# Tuning an antibody Fv against a DUF4314 protein

The target was a DUF4314 domain-containing protein from the Terrabacteria group.

Target sequence: MLKPGTWVKLIHMSDPYAPVPAGTYGIVTFIDSMGTAHVAWENGSSLGLIPGEDEFEIVADLAEIQGKSTG

Starting Fv, numbered sequentially along each chain: VH: QVQLVQSGAEVKKPGASVKVSCKASGYLFALYLMHWVRQAPGQGLEWMGYIIPRLNNIKYNEKFKGKATMTSDTSASTAYMELSSLRSDDTAVYYCARLLNSTISFDYWGQGTTVTVSS VL: DIVMTQSPSTLSASVGDRVTITCKASQSVGDDLAWYQQKPGKAPKLLISDASTLQSGVPSRFSGSGSGTEFTLTISSLQPDDFATYFCQQYADPTLTFGQGTKLEIK

Co-folded model of the target and the binder:
Amino acid sequence: MLKPGTWVKLIHMSDPYAPVPAGTYGIVTFIDSMGTAHVAWENGSSLGLIPGEDEFEIVADLAEIQGKSTG
Amino acid sequence: QVQLVQSGAEVKKPGASVKVSCKASGYLFALYLMHWVRQAPGQGLEWMGYIIPRLNNIKYNEKFKGKATMTSDTSASTAYMELSSLRSDDTAVYYCARLLNSTISFDYWGQGTTVTVSS
Amino acid sequence: DIVMTQSPSTLSASVGDRVTITCKASQSVGDDLAWYQQKPGKAPKLLISDASTLQSGVPSRFSGSGSGTEFTLTISSLQPDDFATYFCQQYADPTLTFGQGTKLEIK
């Protein structure tokens, strides 16, 4: 279950025009009443995740992210 | 383990600015939302916003846009909040806090920084 | 913004009393409601999350109930350590808001 503060890794967006490439990391900032996860992505996007439509992984070990640079 | 240590009390005159610091330890500082909450004397708590240090992603409570500026220094594991154009009603205790939604069983607060604005 | 209104603003009670504090939201917050205890000069301390989940280390005399727009914090048998100010807080909305507080005083 996604919650604010959860880091995710994008696997696949169903929207072909999504500005977030596969493999991008982001942190969930808010879950709206429709169930859309609002994410601050490392590439600067705020595009939402729609559970059941978009594919993602929850990052369980934050060391996976800490070793990567955003910039 | 997790600790948030804030800078000391400040006394300022109207029109001045102040920068409050919050040094974090015991966790991966850059990867968590850092919130700021204020409490005027004898009053309730007011959420001011958060910063996500790794992304420099900031959300302000609309009430404090233009008043508060949140920044961070990930190399120092320190969050900052600057208040500009101080008025007497900015007198409050300012807290940094690590607040999480439905997993807030690890709620952590700094000790608070008292800012007093008086002529 | 979701307005959180607590009642009463001040409550006088004796050790051993059962006390209740109410928090009302201006719109539904589901179960996204926390209760905090704050003593003078100290940062708030989380007591209850998700309306009814007691935090580790918090005495079992504390309990939370409610959903949607009305919530209650109950202390079943008041102890001397419980005289403090209590705040509710919602996190259903991106703009977090707190109740104005309930001060629990010794009678």
């Amino acid at each position: 279950m996604l919650k604010p503060g959860t880091w995710v890794k994008l696997i696949h967006m169903s929207d072909p025009y999504a500005p977030v490439p596969a493999g991008t990391y982001g942190i969930v900032t808010f879950i709206d009443s429709m169930g859309t996860a609002h994410v601050a992505w490392e590439n600067g996007s705020s595009l939402g995740l729609i559970p059941g439509e978009d594919e993602f992984e929850i990052v369980a070990d934050l060391a996976e992210i800490q070793g990567k640079s955003t910039g | 383990q997790v600790q948030l240590v804030q800078s000391g009390a400040e006394v300022k005159k109207p029109g001045a600015s102040v920068k409050v610091s919050c040094k974090a330890s015991g966790y991966l500082f850059a990867l968590y939302l850092m919130h700021w909450v204020r409490q005027a004397p004898g009053q309730g708590l007011e959420w001011m916003g958060y910063i996500i240090p790794r992304l420099n992603n900031i959300k302000y409570n609309e009430k404090f846009k233009g008043k508060a500026t949140m920044t961070s220094d990930t190399s120092a594991s320190t969050a900052y909040m600057e208040l500009s154009s101080l008025r007497s009603d900015d007198t409050a205790v300012y807290y940094c806090a690590r607040l999480l939604n439905s997993t807030i069983s690890f709620d952590y607060w700094g000790q608070g920084t008292t800012v007093t604005v008086s002529s | 913004d979701i307005v959180m209104t607590q009642s009463p603003s001040t409550l006088s009670a004796s050790v051993g009393d059962r006390v209740t504090i109410t928090c009302k939201a201006s719109q539904s917050v589901g179960d996204d409601l926390a209760w905090y205890q704050q003593k003078p000069g100290k940062a708030p301390k989380l007591l209850i999350s998700d309306a009814s989940t007691l935090q580790s280390g918090v005495p079992s005399r504390f309990s939370g109930s409610g959903s949607g727009t009305e919530f209650t914090l109950t202390i079943s048998s008041l102890q001397p350590d419980d005289f403090a100010t209590y705040f509710c807080q919602q996190y259903a909305d991106p703009t977090l808001t707190f109740g104005q507080g309930t001060k629990l005083e010794i009678k």

Both the structures and each edit's effect on binding were computed rather than measured.

## 1. Heavy L31F + R54T

The L31F + R54T edits compromised predicted affinity. Heavy Phe31 kept leucine's contacts and added target Gln66. Heavy Thr54 touched only target Trp7, losing arginine's salt bridge to Glu42 and hydrogen bonds to the backbone of Ile65 and Lys68. Those losses may have mattered, though neither edit was isolated.

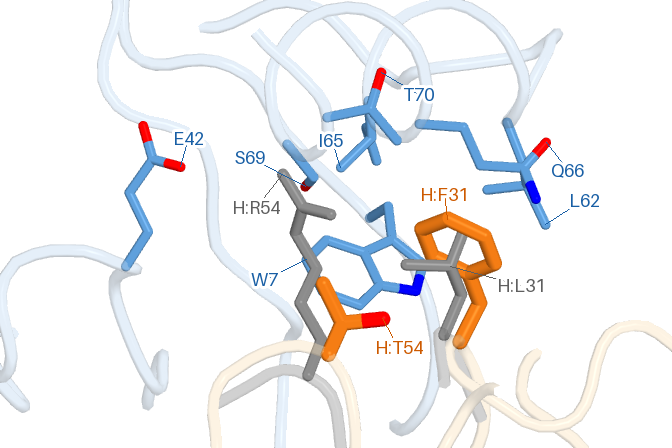
Heavy L31F + R54T near target Trp7, Glu42 and Ile65, with old side chains gray, new ones orange and target residues blue. Dashes in these pictures mark polar contacts in a single prediction; the text follows the consensus of the predictions, so the two can differ.

## 2. Heavy L28V + N101V

After L28V + N101V, modelled binding improved, making this the best design so far. Heavy Val28 kept target Gln66 but let go of Leu62, while heavy Val101 only grazed target Pro4, where asparagine had rested. Target Lys3 traded its contact with heavy Thr103 for a salt bridge to light Asp50, a possible source of the gain.

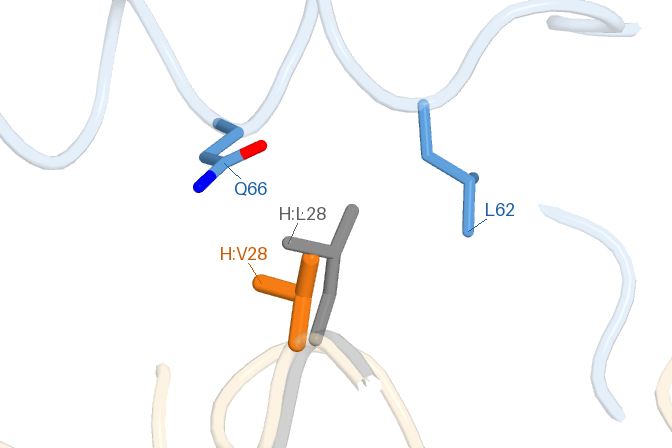
Heavy L28V beside target Leu62 and Gln66.

## 3. Heavy L31Y + N57V

With L31Y + N57V built in, the Fv was predicted to be a much looser partner. Heavy Tyr31 exchanged Leu62 for Gln66 on the target's helix, heavy Val57 made less contact with target Ala40 than asparagine had, and heavy Arg54 no longer lay against target Ile65. Poorer hydrophobic packing may explain the drop.

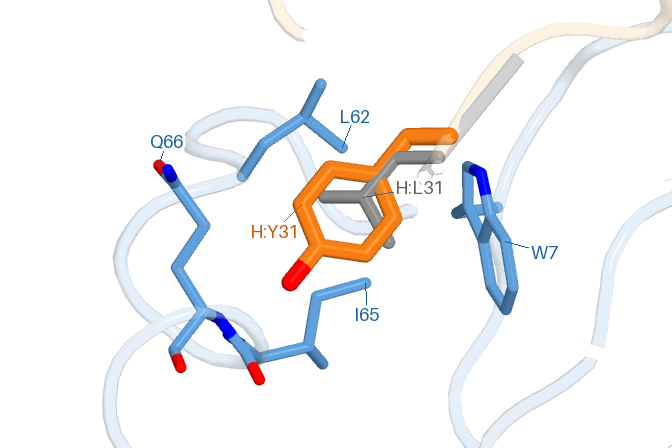
Heavy L31Y among target Trp7, Leu62, Ile65 and Gln66.

## 4. Heavy L31Y + L33N

Computationally, the variant carrying L31Y + L33N bound far less favorably than the best design so far. Heavy Tyr31 added a hydrogen bond to the target's Gln66 backbone, but polar heavy Asn33 nearly lost leucine's contact with target Ile27. Heavy Val28 and Tyr50 also left target Gln66 and Thr29, respectively. One new bond apparently could not replace that packing.

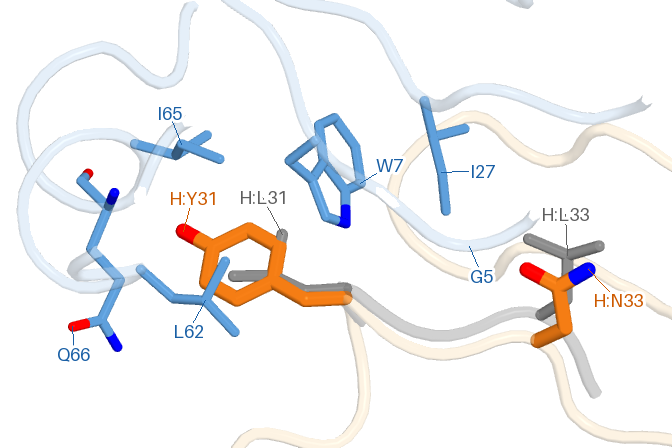
Heavy L31Y + L33N with target Trp7, Ile27 and Gln66.

## 5. Heavy Y50A + L55F

The Y50A + L55F edits severely compromised predicted affinity. Heavy Tyr50 had touched target Thr29, and heavy Leu55 had nestled among target Trp7, Ala40 and Glu42. The variant could not be placed reliably on the target, so its contacts offered no explanation.

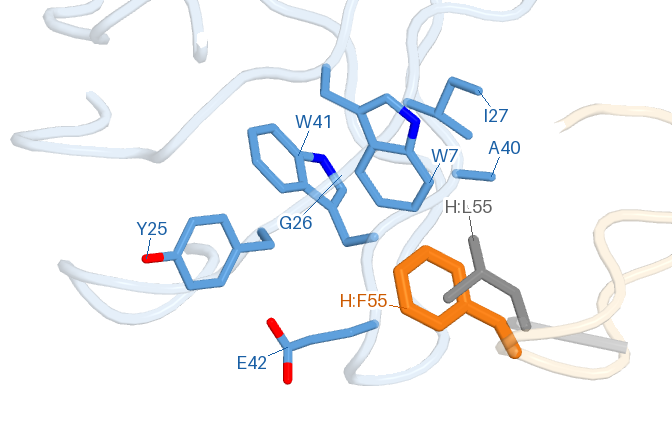
Heavy L55F near target Trp7, Ala40 and Glu42.

## 6. Heavy I52T + I104L

After I52T + I104L, modelled binding deteriorated sharply. Heavy Leu104 gained a contact with target Pro4, but the smaller, more polar heavy Thr52 only skimmed target Ile27, and light Asp50 lost its salt bridge. Removing isoleucine's hydrophobic cover from target Ile27 was one plausible cost.

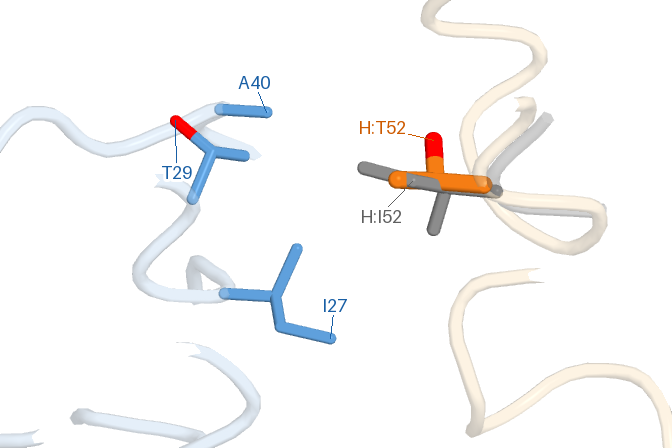
Heavy I52T beside target Ile27, Thr29 and Ala40.

## 7. Heavy S102G

With S102G, the Fv was predicted to be an essentially unchanged partner, and the edit was not kept. Heavy Ser102 had leaned on target Lys3, whereas glycine merely brushed Lys3 and Pro4. The serine side chain seemed to contribute little.

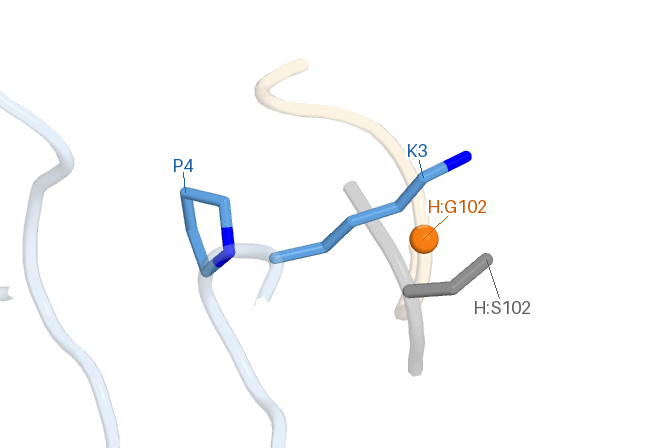
Heavy S102G next to target Lys3 and Pro4.

## 8. Heavy L33E + R54A

Computationally, the L33E + R54A variant bound far less favorably than the best design so far. Its position on the target was uncertain, leaving only chemical inference. Heavy Glu33 put a charge where leucine had met hydrophobic target Ile27, and heavy Ala54 could supply neither arginine's salt bridge to target Glu42 nor its side-chain hydrogen bonds.

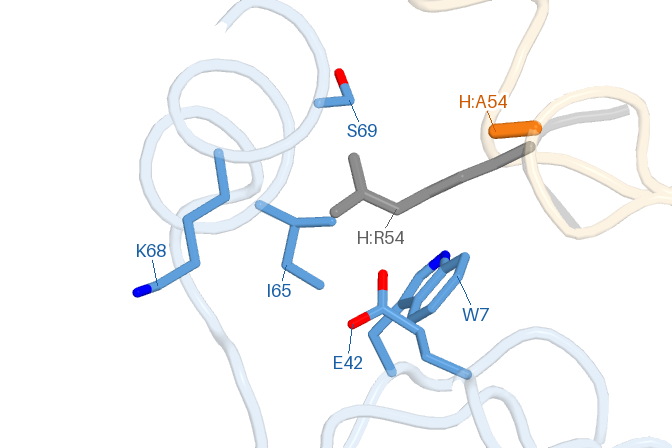
Heavy R54A, laid onto the earlier design's pose, near target Trp7, Glu42 and Ile65.

## 9. Heavy L31S + L55V

The L31S + L55V edits greatly reduced predicted affinity. Heavy Ser31 kept its contact and backbone hydrogen bond with target Trp7 but lost Leu62 and Ile65, while heavy Val55 lost target Ala40. Both side chains were probably too short to cover the surfaces the leucines had reached.

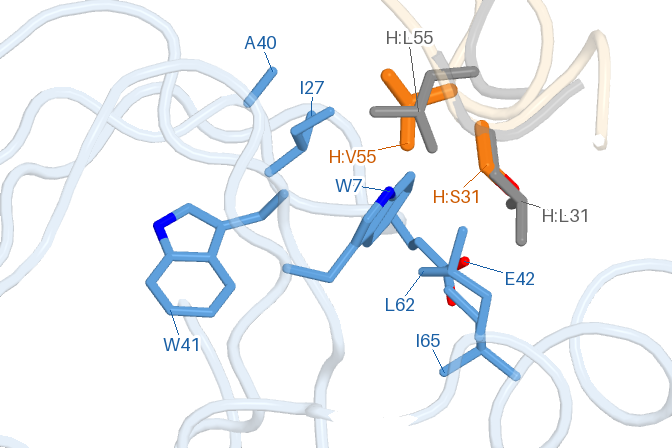
Heavy L31S + L55V with target Trp7, Ala40, Leu62 and Ile65.

## 10. Heavy L55N

After L55N alone, modelled binding deteriorated steeply. Heavy Asn55 formed a hydrogen bond to target Glu42, which heavy Arg54 now also lay against, but leucine's packing with target Trp7, Ala40 and Glu42 disappeared. This single edit suggested that the patch needed nonpolar bulk more than another polar partner.

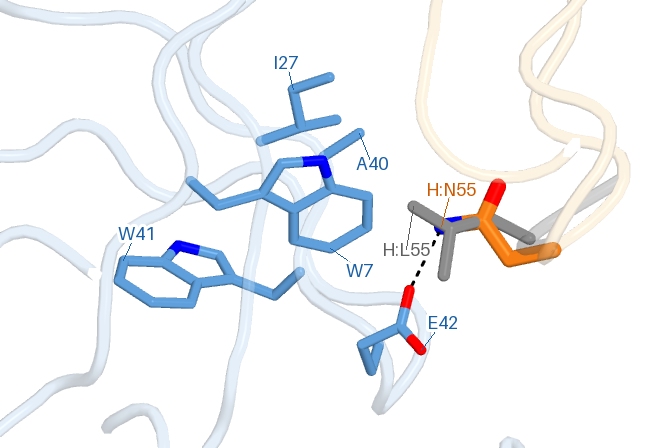
Heavy L55N among target Trp7, Ala40 and Glu42.

## 11. Heavy L99Q

With L99Q, the Fv was predicted to be a tighter partner and became the best design so far. Heavy Leu99 had made no consistent contact, and glutamine only brushed target Pro4 and Gly5. However, a hydrogen bond appeared between the backbones of heavy Ser102 and target Pro4, while light Asp50 lost its salt bridge. The benefit may have come indirectly, through the shape of CDR-H3.

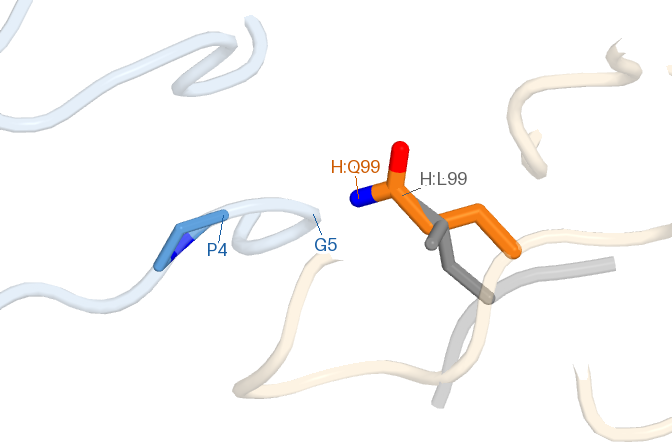
Heavy L99Q near target Pro4 and Gly5.

## 12. Heavy L31H + L55I

Computationally, the L31H + L55I variant bound less favorably than the best design so far. Heavy Ile55 retained leucine's partners. Heavy His31 kept its backbone hydrogen bond but lost packing with target Trp7 and Ile65, and heavy Val28 left target Gln66. New contacts from heavy Ile52 to target Trp7 and heavy Ile104 to target Phe30 apparently did not compensate.

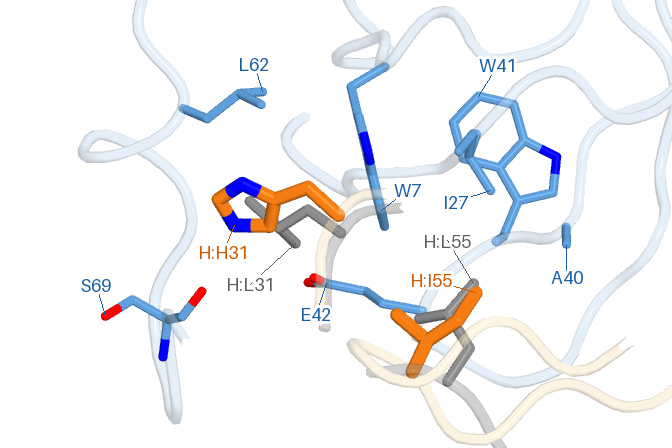
Heavy L31H + L55I with target Trp7, Ala40, Glu42 and Leu62.

## 13. Heavy V101L

The V101L edit lowered predicted affinity. Heavy Val101 had lightly touched target Pro4, Gly5 and Thr6, whereas leucine grazed only Pro4. Compact valine may have fitted better, but such faint contacts explained little.

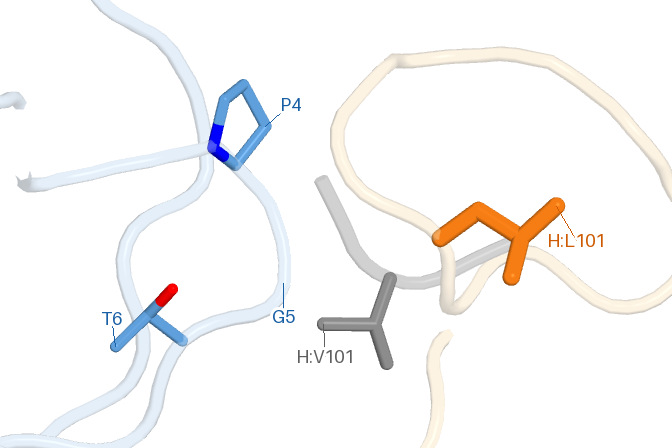
Heavy V101L beside target Pro4, Gly5 and Thr6.

## 14. Heavy I52L + light A92S

After heavy I52L + light A92S, modelled binding deteriorated greatly. Heavy Leu52 kept target Ile27 and added Trp7, but heavy Leu33 lost its hold on target Ile27. Light Ser92, like alanine, hardly met target Phe30. Altered branching may have disturbed the fit around target Ile27, though the contacts did not clearly explain so large a drop.

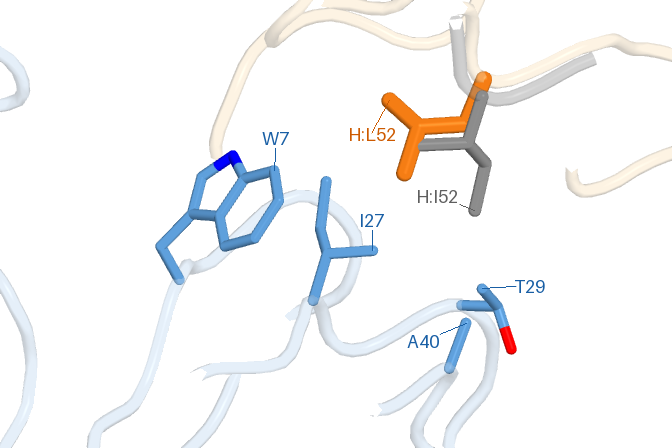
Heavy I52L near target Trp7 and Ile27.

## 15. Heavy L33I + S102G

With L33I + S102G, the Fv was predicted to be a tighter partner, and both edits were carried forward. Heavy Ile33 still met target Ile27, while heavy Gly102 lost target Lys3 but kept the backbone bond to Pro4. S102G had been neutral earlier, hinting that isoleucine fitted better, but that comparison preceded L99Q and could not settle the credit.

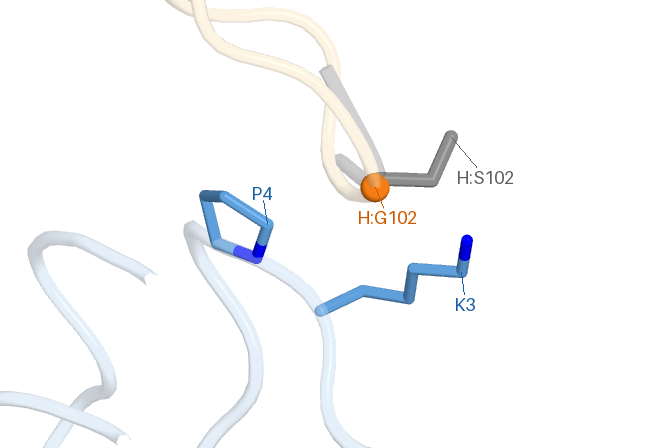
Heavy S102G beside target Lys3 and Pro4.

## 16. Heavy R54Q + G102F

Computationally, the R54Q + G102F variant bound less favorably than the best design so far. Heavy Gln54 stayed against target Trp7 and Ile65 but lacked arginine's hydrogen bond to the Ile65 backbone. Heavy Phe102 gained target Lys3, while heavy Tyr32 lost target Leu62. The weakened grip on the helix may have outweighed the added contact.

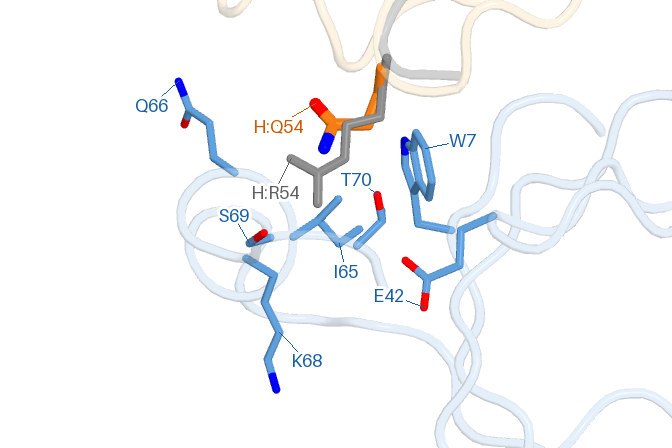
Heavy R54Q among target Trp7, Glu42 and Ile65.

## 17. Heavy G102D + light P94F

The heavy G102D + light P94F edits compromised predicted affinity. Heavy Asp102 kept the backbone bond to target Pro4 and touched Lys3 without forming a salt bridge. Light Phe94 retained target Phe30 and added His38. These extra contacts left the decline unexplained.

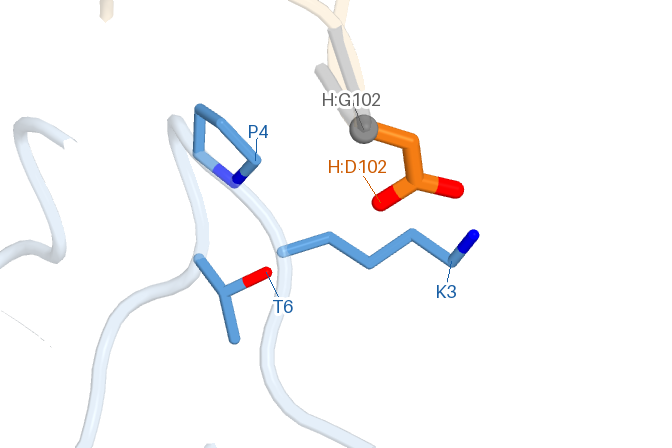
Heavy G102D near target Lys3, Pro4 and Thr6.

## The best design and what the target wants

Variant 15 ranked best overall, with far better predicted binding than the start. It carried heavy L28V + L33I + L99Q + N101V + S102G and an unchanged light chain.

Final sequence: VH: QVQLVQSGAEVKKPGASVKVSCKASGYVFALYIMHWVRQAPGQGLEWMGYIIPRLNNIKYNEKFKGKATMTSDTSASTAYMELSSLRSDDTAVYYCARQLVGTISFDYWGQGTTVTVSS VL: DIVMTQSPSTLSASVGDRVTITCKASQSVGDDLAWYQQKPGKAPKLLISDASTLQSGVPSRFSGSGSGTEFTLTISSLQPDDFATYFCQQYADPTLTFGQGTKLEIK

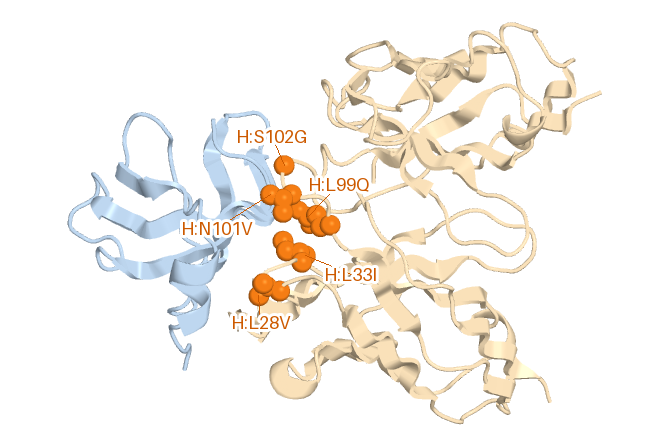
The final complex, with the target pale blue, the binder pale orange and side chains that differ from the start as orange spheres.

The predictions favored an interface built mainly on aliphatic heavy-chain residues. The clearest case was heavy Leu55, against target Trp7, Ala40 and Glu42. Paired edits also supported heavy Leu31, spanning target Trp7 and the helix at Leu62 and Ile65, and heavy Ile33 and Ile52, covering target Ile27. They likewise favored the long heavy Arg54, which both rested on target Trp7 and hydrogen-bonded to the Ile65 backbone.

In CDR-H3, the predictions favored heavy Gln99, compact Val101 and a small residue at 102, with a backbone hydrogen bond to target Pro4. They argued against trading heavy Leu55 for polar asparagine or enlarging heavy Val101. More tentatively, they disfavored rings or serine at heavy 31, polar side chains facing target Ile27 and shorter residues at heavy 54.